Client: My target is a DUF2249 domain-containing protein from Rhodospirillales, and my binder is an antibody Fv.

The target sequence: MPQATSHSTESIVDVRTLVPAQRHAKIFELVNGLAPGASFILVNDHDPKPLYYQLEAEYPKQFTWTYVERGPEVWRVAIGKIAQAA

The starting antibody: VH: QVQLVQSGAEVKKPGSSVKVSCKASGGNILYHGISWVRQAPGQGLEWMGGIIPIYGTTNYAQKFQGRVTITADESTSTAYMELSSLRSEDTAVYYCARLSFRRRALDFWGQGTLVTVSS VL: DIQMTQSPSSLSASVGDRVTITCRASQSISSKLNWYQQKPGKAPKLLIYAASKLQSGVPSRFSGSGSGTDFTLTISSLQPEDFATYYCQQHYSSPLTFGQGTKVEIK

Predicted starting complex, target first:
Amino acid sequence: MPQATSHSTESIVDVRTLVPAQRHAKIFELVNGLAPGASFILVNDHDPKPLYYQLEAEYPKQFTWTYVERGPEVWRVAIGKIAQAA
Amino acid sequence: QVQLVQSGAEVKKPGSSVKVSCKASGGNILYHGISWVRQAPGQGLEWMGGIIPIYGTTNYAQKFQGRVTITADESTSTAYMELSSLRSEDTAVYYCARLSFRRRALDFWGQGTLVTVSS
Amino acid sequence: DIQMTQSPSSLSASVGDRVTITCRASQSISSKLNWYQQKPGKAPKLLIYAASKLQSGVPSRFSGSGSGTDFTLTISSLQPEDFATYYCQQHYSSPLTFGQGTKVEIK
């Protein structure tokens, strides 16, 4: 019998274990592959605000960005792709 | 519309350096990548390296490691490529191109800068 | 480094012909393959990204296909303005590498 898997968050992507050069490529791979309406939680060791501006440049008005935890040591941001343009 | 405007052609002697600029107009370079690609006369395209300006992180092709320096100035929306210890085989047209991380492709190119290295 | 090999190196075709250019990677690059057009004296222009996705403003007669190691650029009905050299390029891993180019001449 299939059963819904319960957890505290949907997908969690912790990039703190990656060197900085690898974090950027990993995050864009995930965002580029997101289905409309899907999201994940990015976990980082500093404010990923530069990434927000990159996403606005690449996906203008097509993604969502919600801080879940604002440091100082752990930063969590829910990043999603909008379900459909209005 | 984003345009990348490069500095003018240069004639250089062997052993010297050249610094080519690439200025974005109609947008800025901060939030995308900037790659440098060269093309020797009658030859194909060769990637030299790139920068992600908002992070300042650079990546160079092994062939150019130690001779190339790529930088960006956020305030002027300008990227630079400096190639040192020039040789005659460095004669080429040097292009800057914007790297889209969404497309993983060079989606806008500068007009190119001819650098001629001769004694 | 990932080597990109294009075939043919050059070709001549008539206006209206279907033209096919192939590109082979020395290892699997998934679908991380781009195609560029370069006209004489001009900078390259992006045509196709992610193997098959058409860049904005590119005519629909251009299409791309393939994944893994074998990729194809097709021009369904060659036009006079399509005289150019075409390059494939992988963005799977650093360093970014280009094919050697395919020169298309109009008869």

What is the site like?

Consultant: It is mostly helical. With each chain numbered sequentially, not by an antibody scheme, the heavy-chain loops meet target His24, Phe28 and Asn32, along with a stretch from Pro50 to Tyr59. All structures and binding effects here come from a computer model, not from measurement.

Client: What does heavy-chain S100I do in CDR-H3?

Consultant: This design is predicted to bind far worse. Heavy-chain Ser100 hydrogen-bonds to target Glu58, and isoleucine replaces its hydroxyl with branched hydrocarbon, probably a poor neighbor for a carboxylate. The variant cannot be placed reliably, so its contacts are unknown.

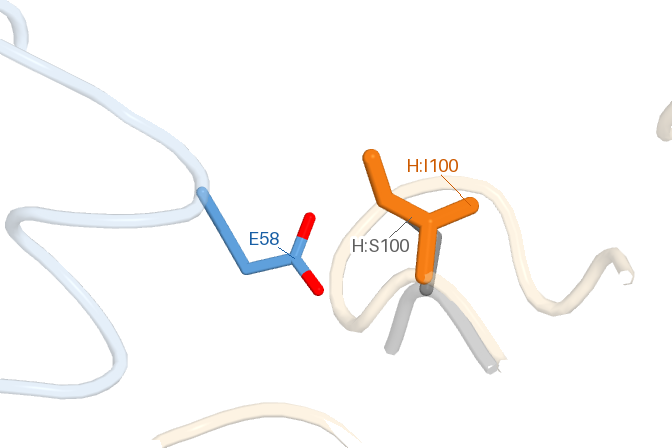
Heavy-chain S100I is overlaid on the parent pose, with the old side chain gray, the new one orange and target Glu58 blue. Each close-up shows one of several predicted models, with close polar atoms joined by dashes; the description keeps to bonds found in a majority of the models.

Client: And heavy-chain R102Y, in the same loop?

Consultant: It is computed to be strongly unfavorable. Heavy-chain Arg102 lies against target Glu58 and Tyr59, hydrogen-bonds to the Glu58 backbone, and uses its own backbone to bond to target Asn32. A rigid ring may be unable to copy that long, flexible reach, though no dependable pose emerges to check this.

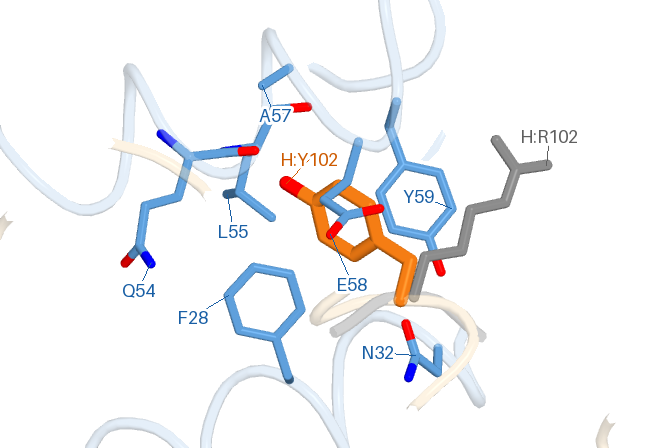
Heavy-chain R102Y is overlaid on the parent pose near target Asn32, Glu58 and Tyr59.

Client: How about heavy-chain T58A, in CDR-H2?

Consultant: Predicted binding is much weaker. Heavy-chain Thr58 has no consistent contact with the target, and the variant's placement is uncertain, so contacts do not explain the result. The threonine might help support the loop.

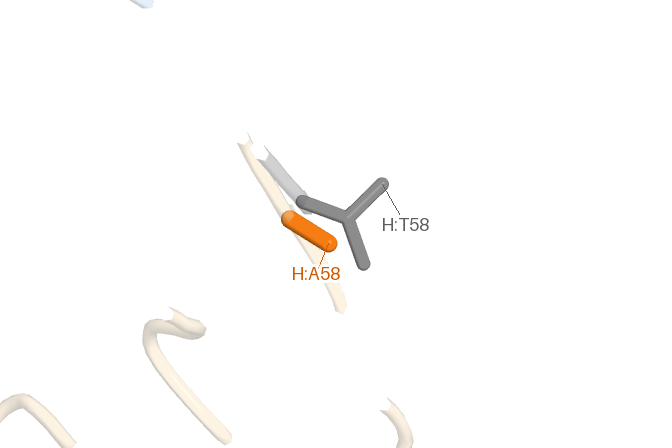
Heavy-chain T58A is shown, with no target residue close enough to draw.

Client: What happens next door with heavy-chain T57I?

Consultant: This design is predicted to bind better. Threonine makes no lasting contact, whereas isoleucine rests on target Pro20 and Ala21, whose nonpolar surfaces plausibly suit it. Hydrogen bonds also appear from heavy-chain Tyr55 to the target Leu51 backbone, and from the heavy-chain Arg102 backbone to target Glu58. T57I enters the parent sequence, the running best against which each new change is judged.

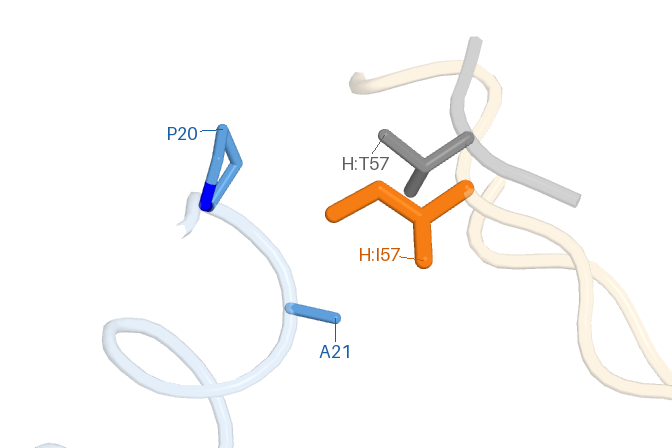
Heavy-chain T57I is shown beside target Pro20 and Ala21.

Client: Staying in CDR-H2, what about heavy-chain I52F?

Consultant: It is predicted to bind far more weakly. Heavy-chain Ile52 sits against target His24. The larger phenylalanine may crowd that spot, but without a trustworthy pose this remains an inference.

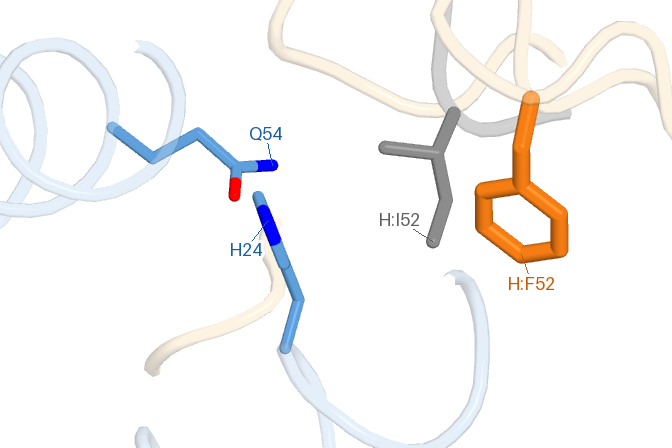
Heavy-chain I52F is shown with target His24 and Gln54.

Client: What does light-chain S94E do in CDR-L3?

Consultant: The change is computed to be favorable, and it joins T57I in the parent sequence. Neither serine nor glutamate touches the target consistently, so direct contacts offer no explanation. The added negative charge could act at a distance or on neighboring loops.

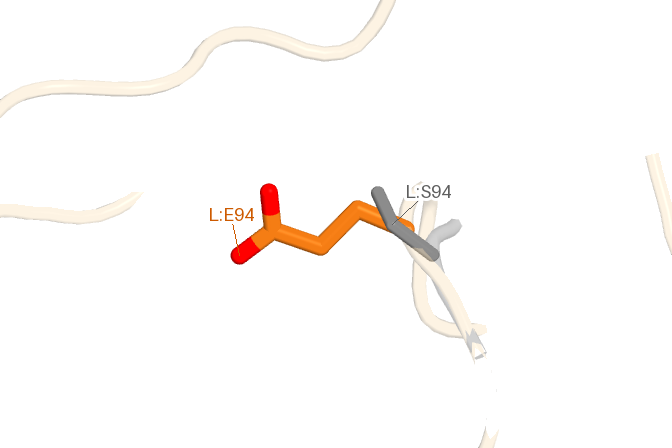
Light-chain S94E is shown, with no target residue within drawing range.

Client: And heavy-chain I54F, back in CDR-H2?

Consultant: This design is predicted to bind much worse. Isoleucine touches target Pro50 and Gln54, while phenylalanine touches Pro50 and Tyr53. Target Gln54 also loses its hydrogen bond with heavy-chain Tyr55, along with its packing and backbone hydrogen bond with heavy-chain Tyr31. The bulky ring seems to disrupt its neighbors' hold on that glutamine.

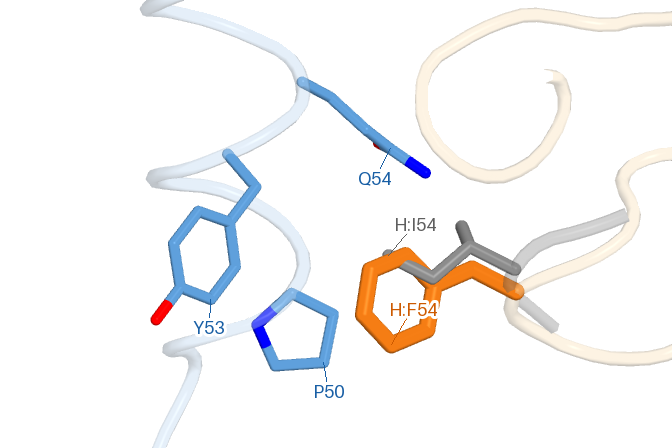
Heavy-chain I54F is shown with target Pro50, Tyr53 and Gln54.

Client: How does heavy-chain F101E fare in CDR-H3?

Consultant: It is computed to be highly unfavorable. Heavy-chain Phe101 nestles against target His24 and Phe28, while its backbone hydrogen-bonds to target Asn32 and Glu58. Glutamate keeps these contacts and even adds a hydrogen bond to His24. That bond probably cannot repay the cost of losing an aromatic surface and pulling a charge out of water.

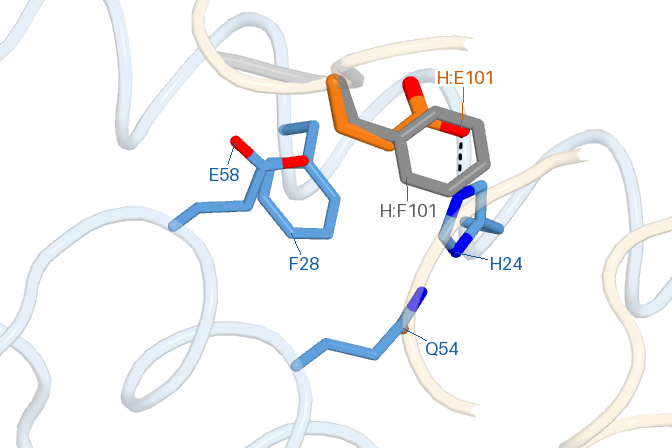
Heavy-chain F101E is shown among target His24, Phe28, Gln54 and Glu58.

Client: What about heavy-chain Y55F, in CDR-H2?

Consultant: Predicted binding is about the same, and the parent sequence keeps tyrosine. Removing the hydroxyl costs a hydrogen bond to target Gln54, but the ring still lies against target His24, Pro50 and Gln54. In this background, the ring appears to do most of the work.

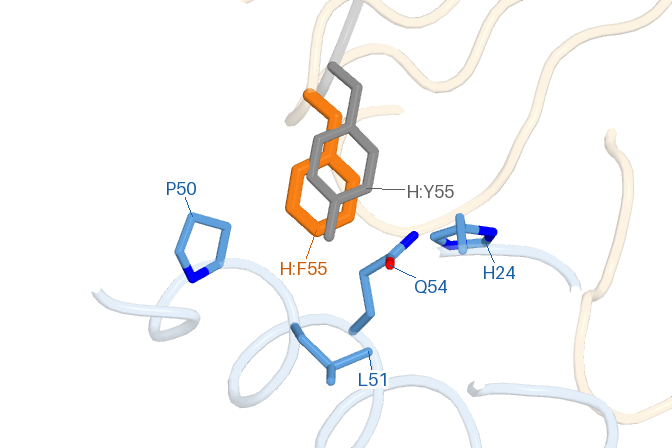
Heavy-chain Y55F is shown with target His24, Pro50, Leu51 and Gln54.

Client: What comes of heavy-chain R102Y/light-chain K32M?

Consultant: The pair is predicted to bind far worse. In the parent, heavy-chain Arg102 engages target Asn32, Glu58 and Tyr59 and also hydrogen-bonds to target Gln62. Light-chain Lys32, in CDR-L1, forms a salt bridge with target Glu29, which neutral methionine cannot make. The variant has no reliable pose, and since R102Y is already very unfavorable alone, the share due to K32M is unknown.

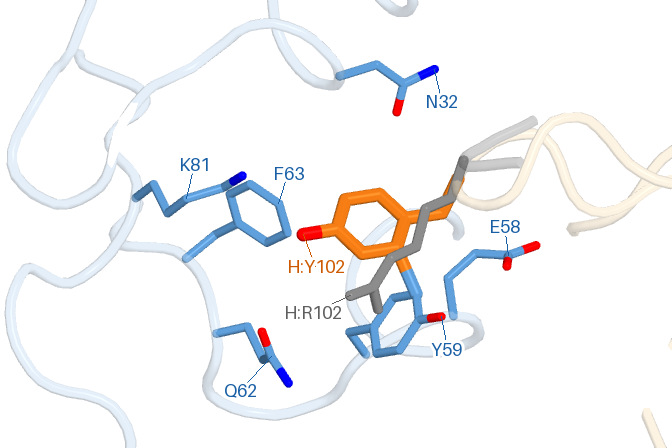
Heavy-chain R102Y is shown near target Asn32, Glu58, Tyr59 and Gln62.

Client: And heavy-chain I54V/light-chain H91N?

Consultant: This design is predicted to bind more tightly, and both changes pass into the parent sequence. The shorter valine only grazes target Pro50 and Gln54, where isoleucine packs against them. Light-chain position 91, in CDR-L3, has no persistent target contact before or after. Heavy-chain Tyr31 also loses its backbone hydrogen bond to target Gln54 and its contact with target Ala57. These losses do not explain the gain, and neither change can be credited alone.

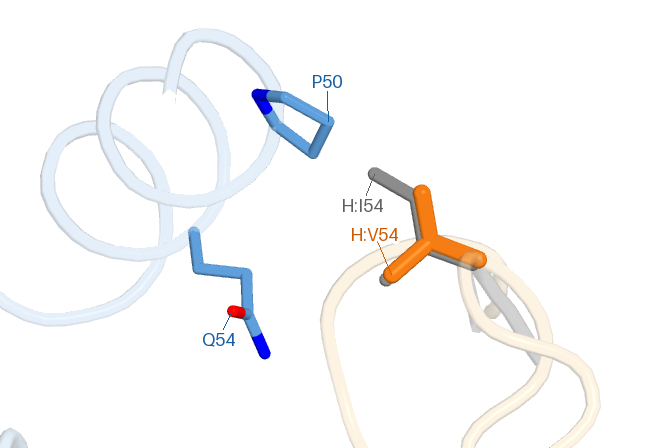
Heavy-chain I54V is shown beside target Pro50 and Gln54.

Client: How does heavy-chain Y31T/R102Y turn out?

Consultant: Much weaker binding is predicted. Heavy-chain Tyr31, in CDR-H1, leans on target Tyr53 and Gln54, which threonine may be too short to reach. The design also replaces the arginine that holds target Asn32, Glu58 and Tyr59, and its own placement is uncertain. R102Y could account for the whole loss, so this says little about Y31T.

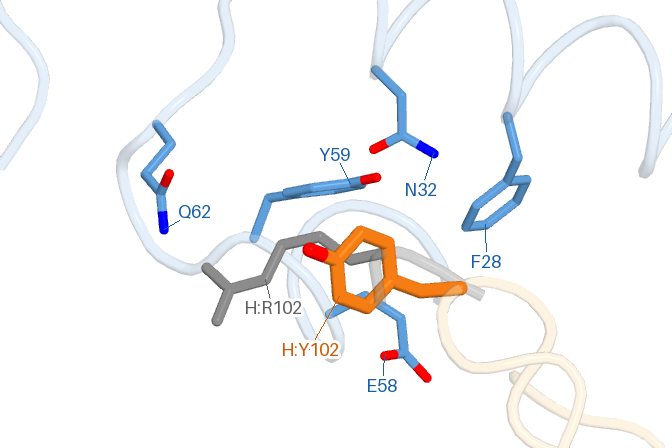
Heavy-chain R102Y is shown with target Phe28, Asn32, Glu58, Tyr59 and Gln62.

Client: What does heavy-chain Y55F do in the current parent sequence?

Consultant: Here it is predicted to bind worse. In this parent, the tyrosine hydrogen-bonds to the target Leu51 backbone as well as to target Gln54. Phenylalanine keeps the ring contacts and touches Leu51, but makes neither bond. Backbone hydrogen bonds shift too: heavy-chain Tyr31 regains target Gln54, and heavy-chain Arg102 trades target Asn32 for Glu58. The hydroxyl seems to matter more now, so a neutral change need not stay neutral in a new background.

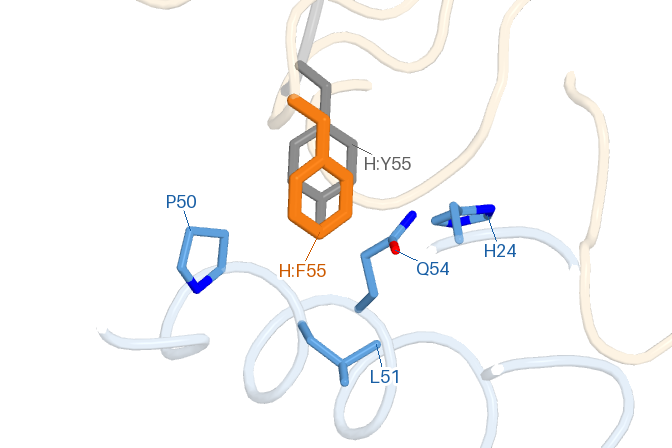
Heavy-chain Y55F is shown amid target His24, Pro50, Leu51 and Gln54.

Client: What about heavy-chain Y31F/Y55W?

Consultant: Computed binding is essentially unchanged, so the parent sequence stands. Heavy-chain Phe31 stays on target Tyr53 and swaps packing against target Gln54 for a backbone hydrogen bond to it. Heavy-chain Trp55 keeps target His24 and the hydrogen bond to Gln54, but leaves Pro50 and Leu51 for Pro20 and Arg23. Meanwhile, heavy-chain Val54 settles on target Pro50, and heavy-chain Arg102 adds hydrogen bonds to target Glu58 and Gln62. Gains and losses may cancel, though neither change is isolated.

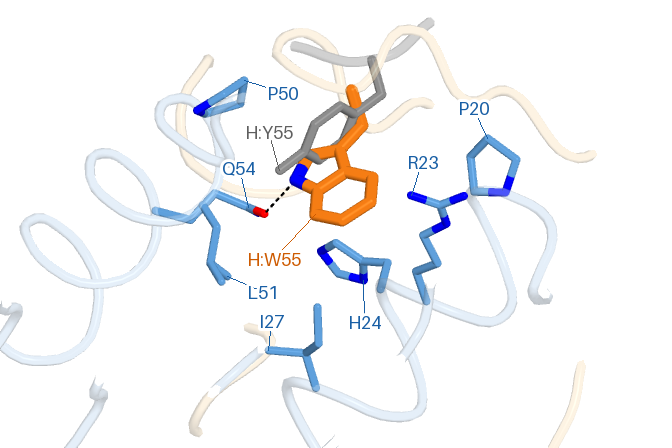
Heavy-chain Y55W is shown with target Pro20, Arg23, His24, Pro50 and Gln54.

Client: And heavy-chain I57G?

Consultant: That change is computed to be very unfavorable. Glycine has no side chain to replace isoleucine's contact with target Pro20 and Ala21, and it may also loosen CDR-H2. Together with T57I, this suggests that covering the nonpolar patch is worthwhile.

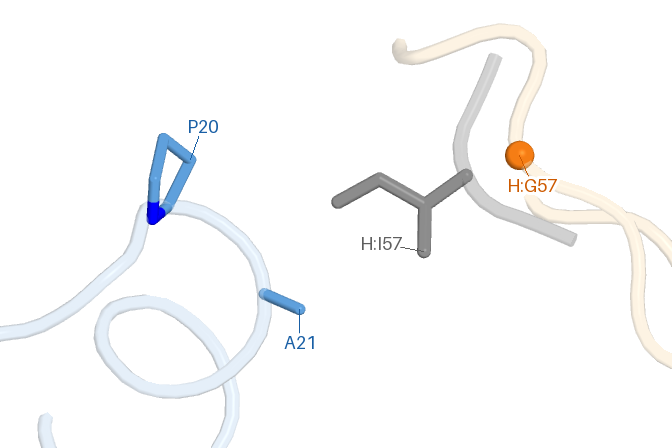
Heavy-chain I57G is shown beside target Pro20 and Ala21.

Client: Which design is best overall?

Consultant: The one carrying heavy-chain I54V/T57I and light-chain H91N/S94E. It is predicted to bind far better than the starting antibody, and its interface is modelled with confidence.

Its sequence: VH: QVQLVQSGAEVKKPGSSVKVSCKASGGNILYHGISWVRQAPGQGLEWMGGIIPVYGITNYAQKFQGRVTITADESTSTAYMELSSLRSEDTAVYYCARLSFRRRALDFWGQGTLVTVSS VL: DIQMTQSPSSLSASVGDRVTITCRASQSISSKLNWYQQKPGKAPKLLIYAASKLQSGVPSRFSGSGSGTDFTLTISSLQPEDFATYYCQQNYSEPLTFGQGTKVEIK

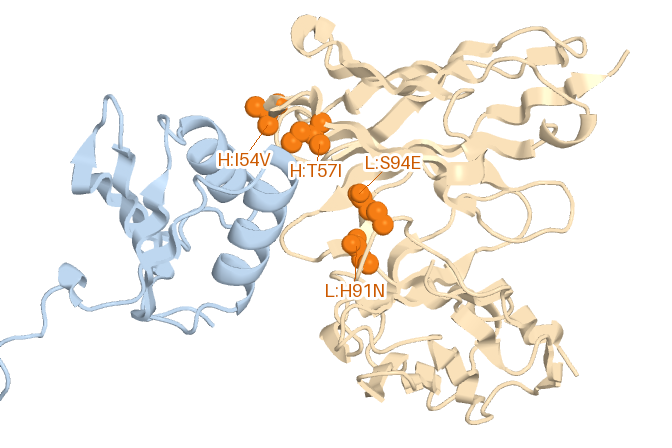
The final complex is shown with the target pale blue, the antibody pale orange and the side chains that differ from the start as orange spheres.

Client: So what does this target want from a binder?

Consultant: The predictions favor an interface carried mainly by CDR-H2 and CDR-H3. In CDR-H3, they favor small, polar heavy-chain Ser100 at target Glu58, aromatic heavy-chain Phe101 against target His24 and Phe28, and long, flexible heavy-chain Arg102 along target Glu58 and Tyr59.

In CDR-H2, they favor aliphatic heavy-chain Ile52 on target His24, hydrophobic heavy-chain Ile57 over target Pro20 and Ala21, and a compact side chain at heavy-chain position 54. Heavy-chain position 55 suits an aromatic ring, preferably one able to hydrogen-bond to target Gln54.

Around this core, heavy-chain Tyr31 meets target Tyr53 and Gln54, heavy-chain His32 meets target Glu58, and heavy-chain Arg104 and light-chain Lys32 form salt bridges with target Glu29, although no design isolates their contributions. The predictions also favor heavy-chain Thr58 and light-chain Glu94, for reasons the contacts do not reveal.

On the heavy chain, they argue against phenylalanine at 52 or 54, glycine at 57, isoleucine at 100, glutamate at 101 and tyrosine at 102.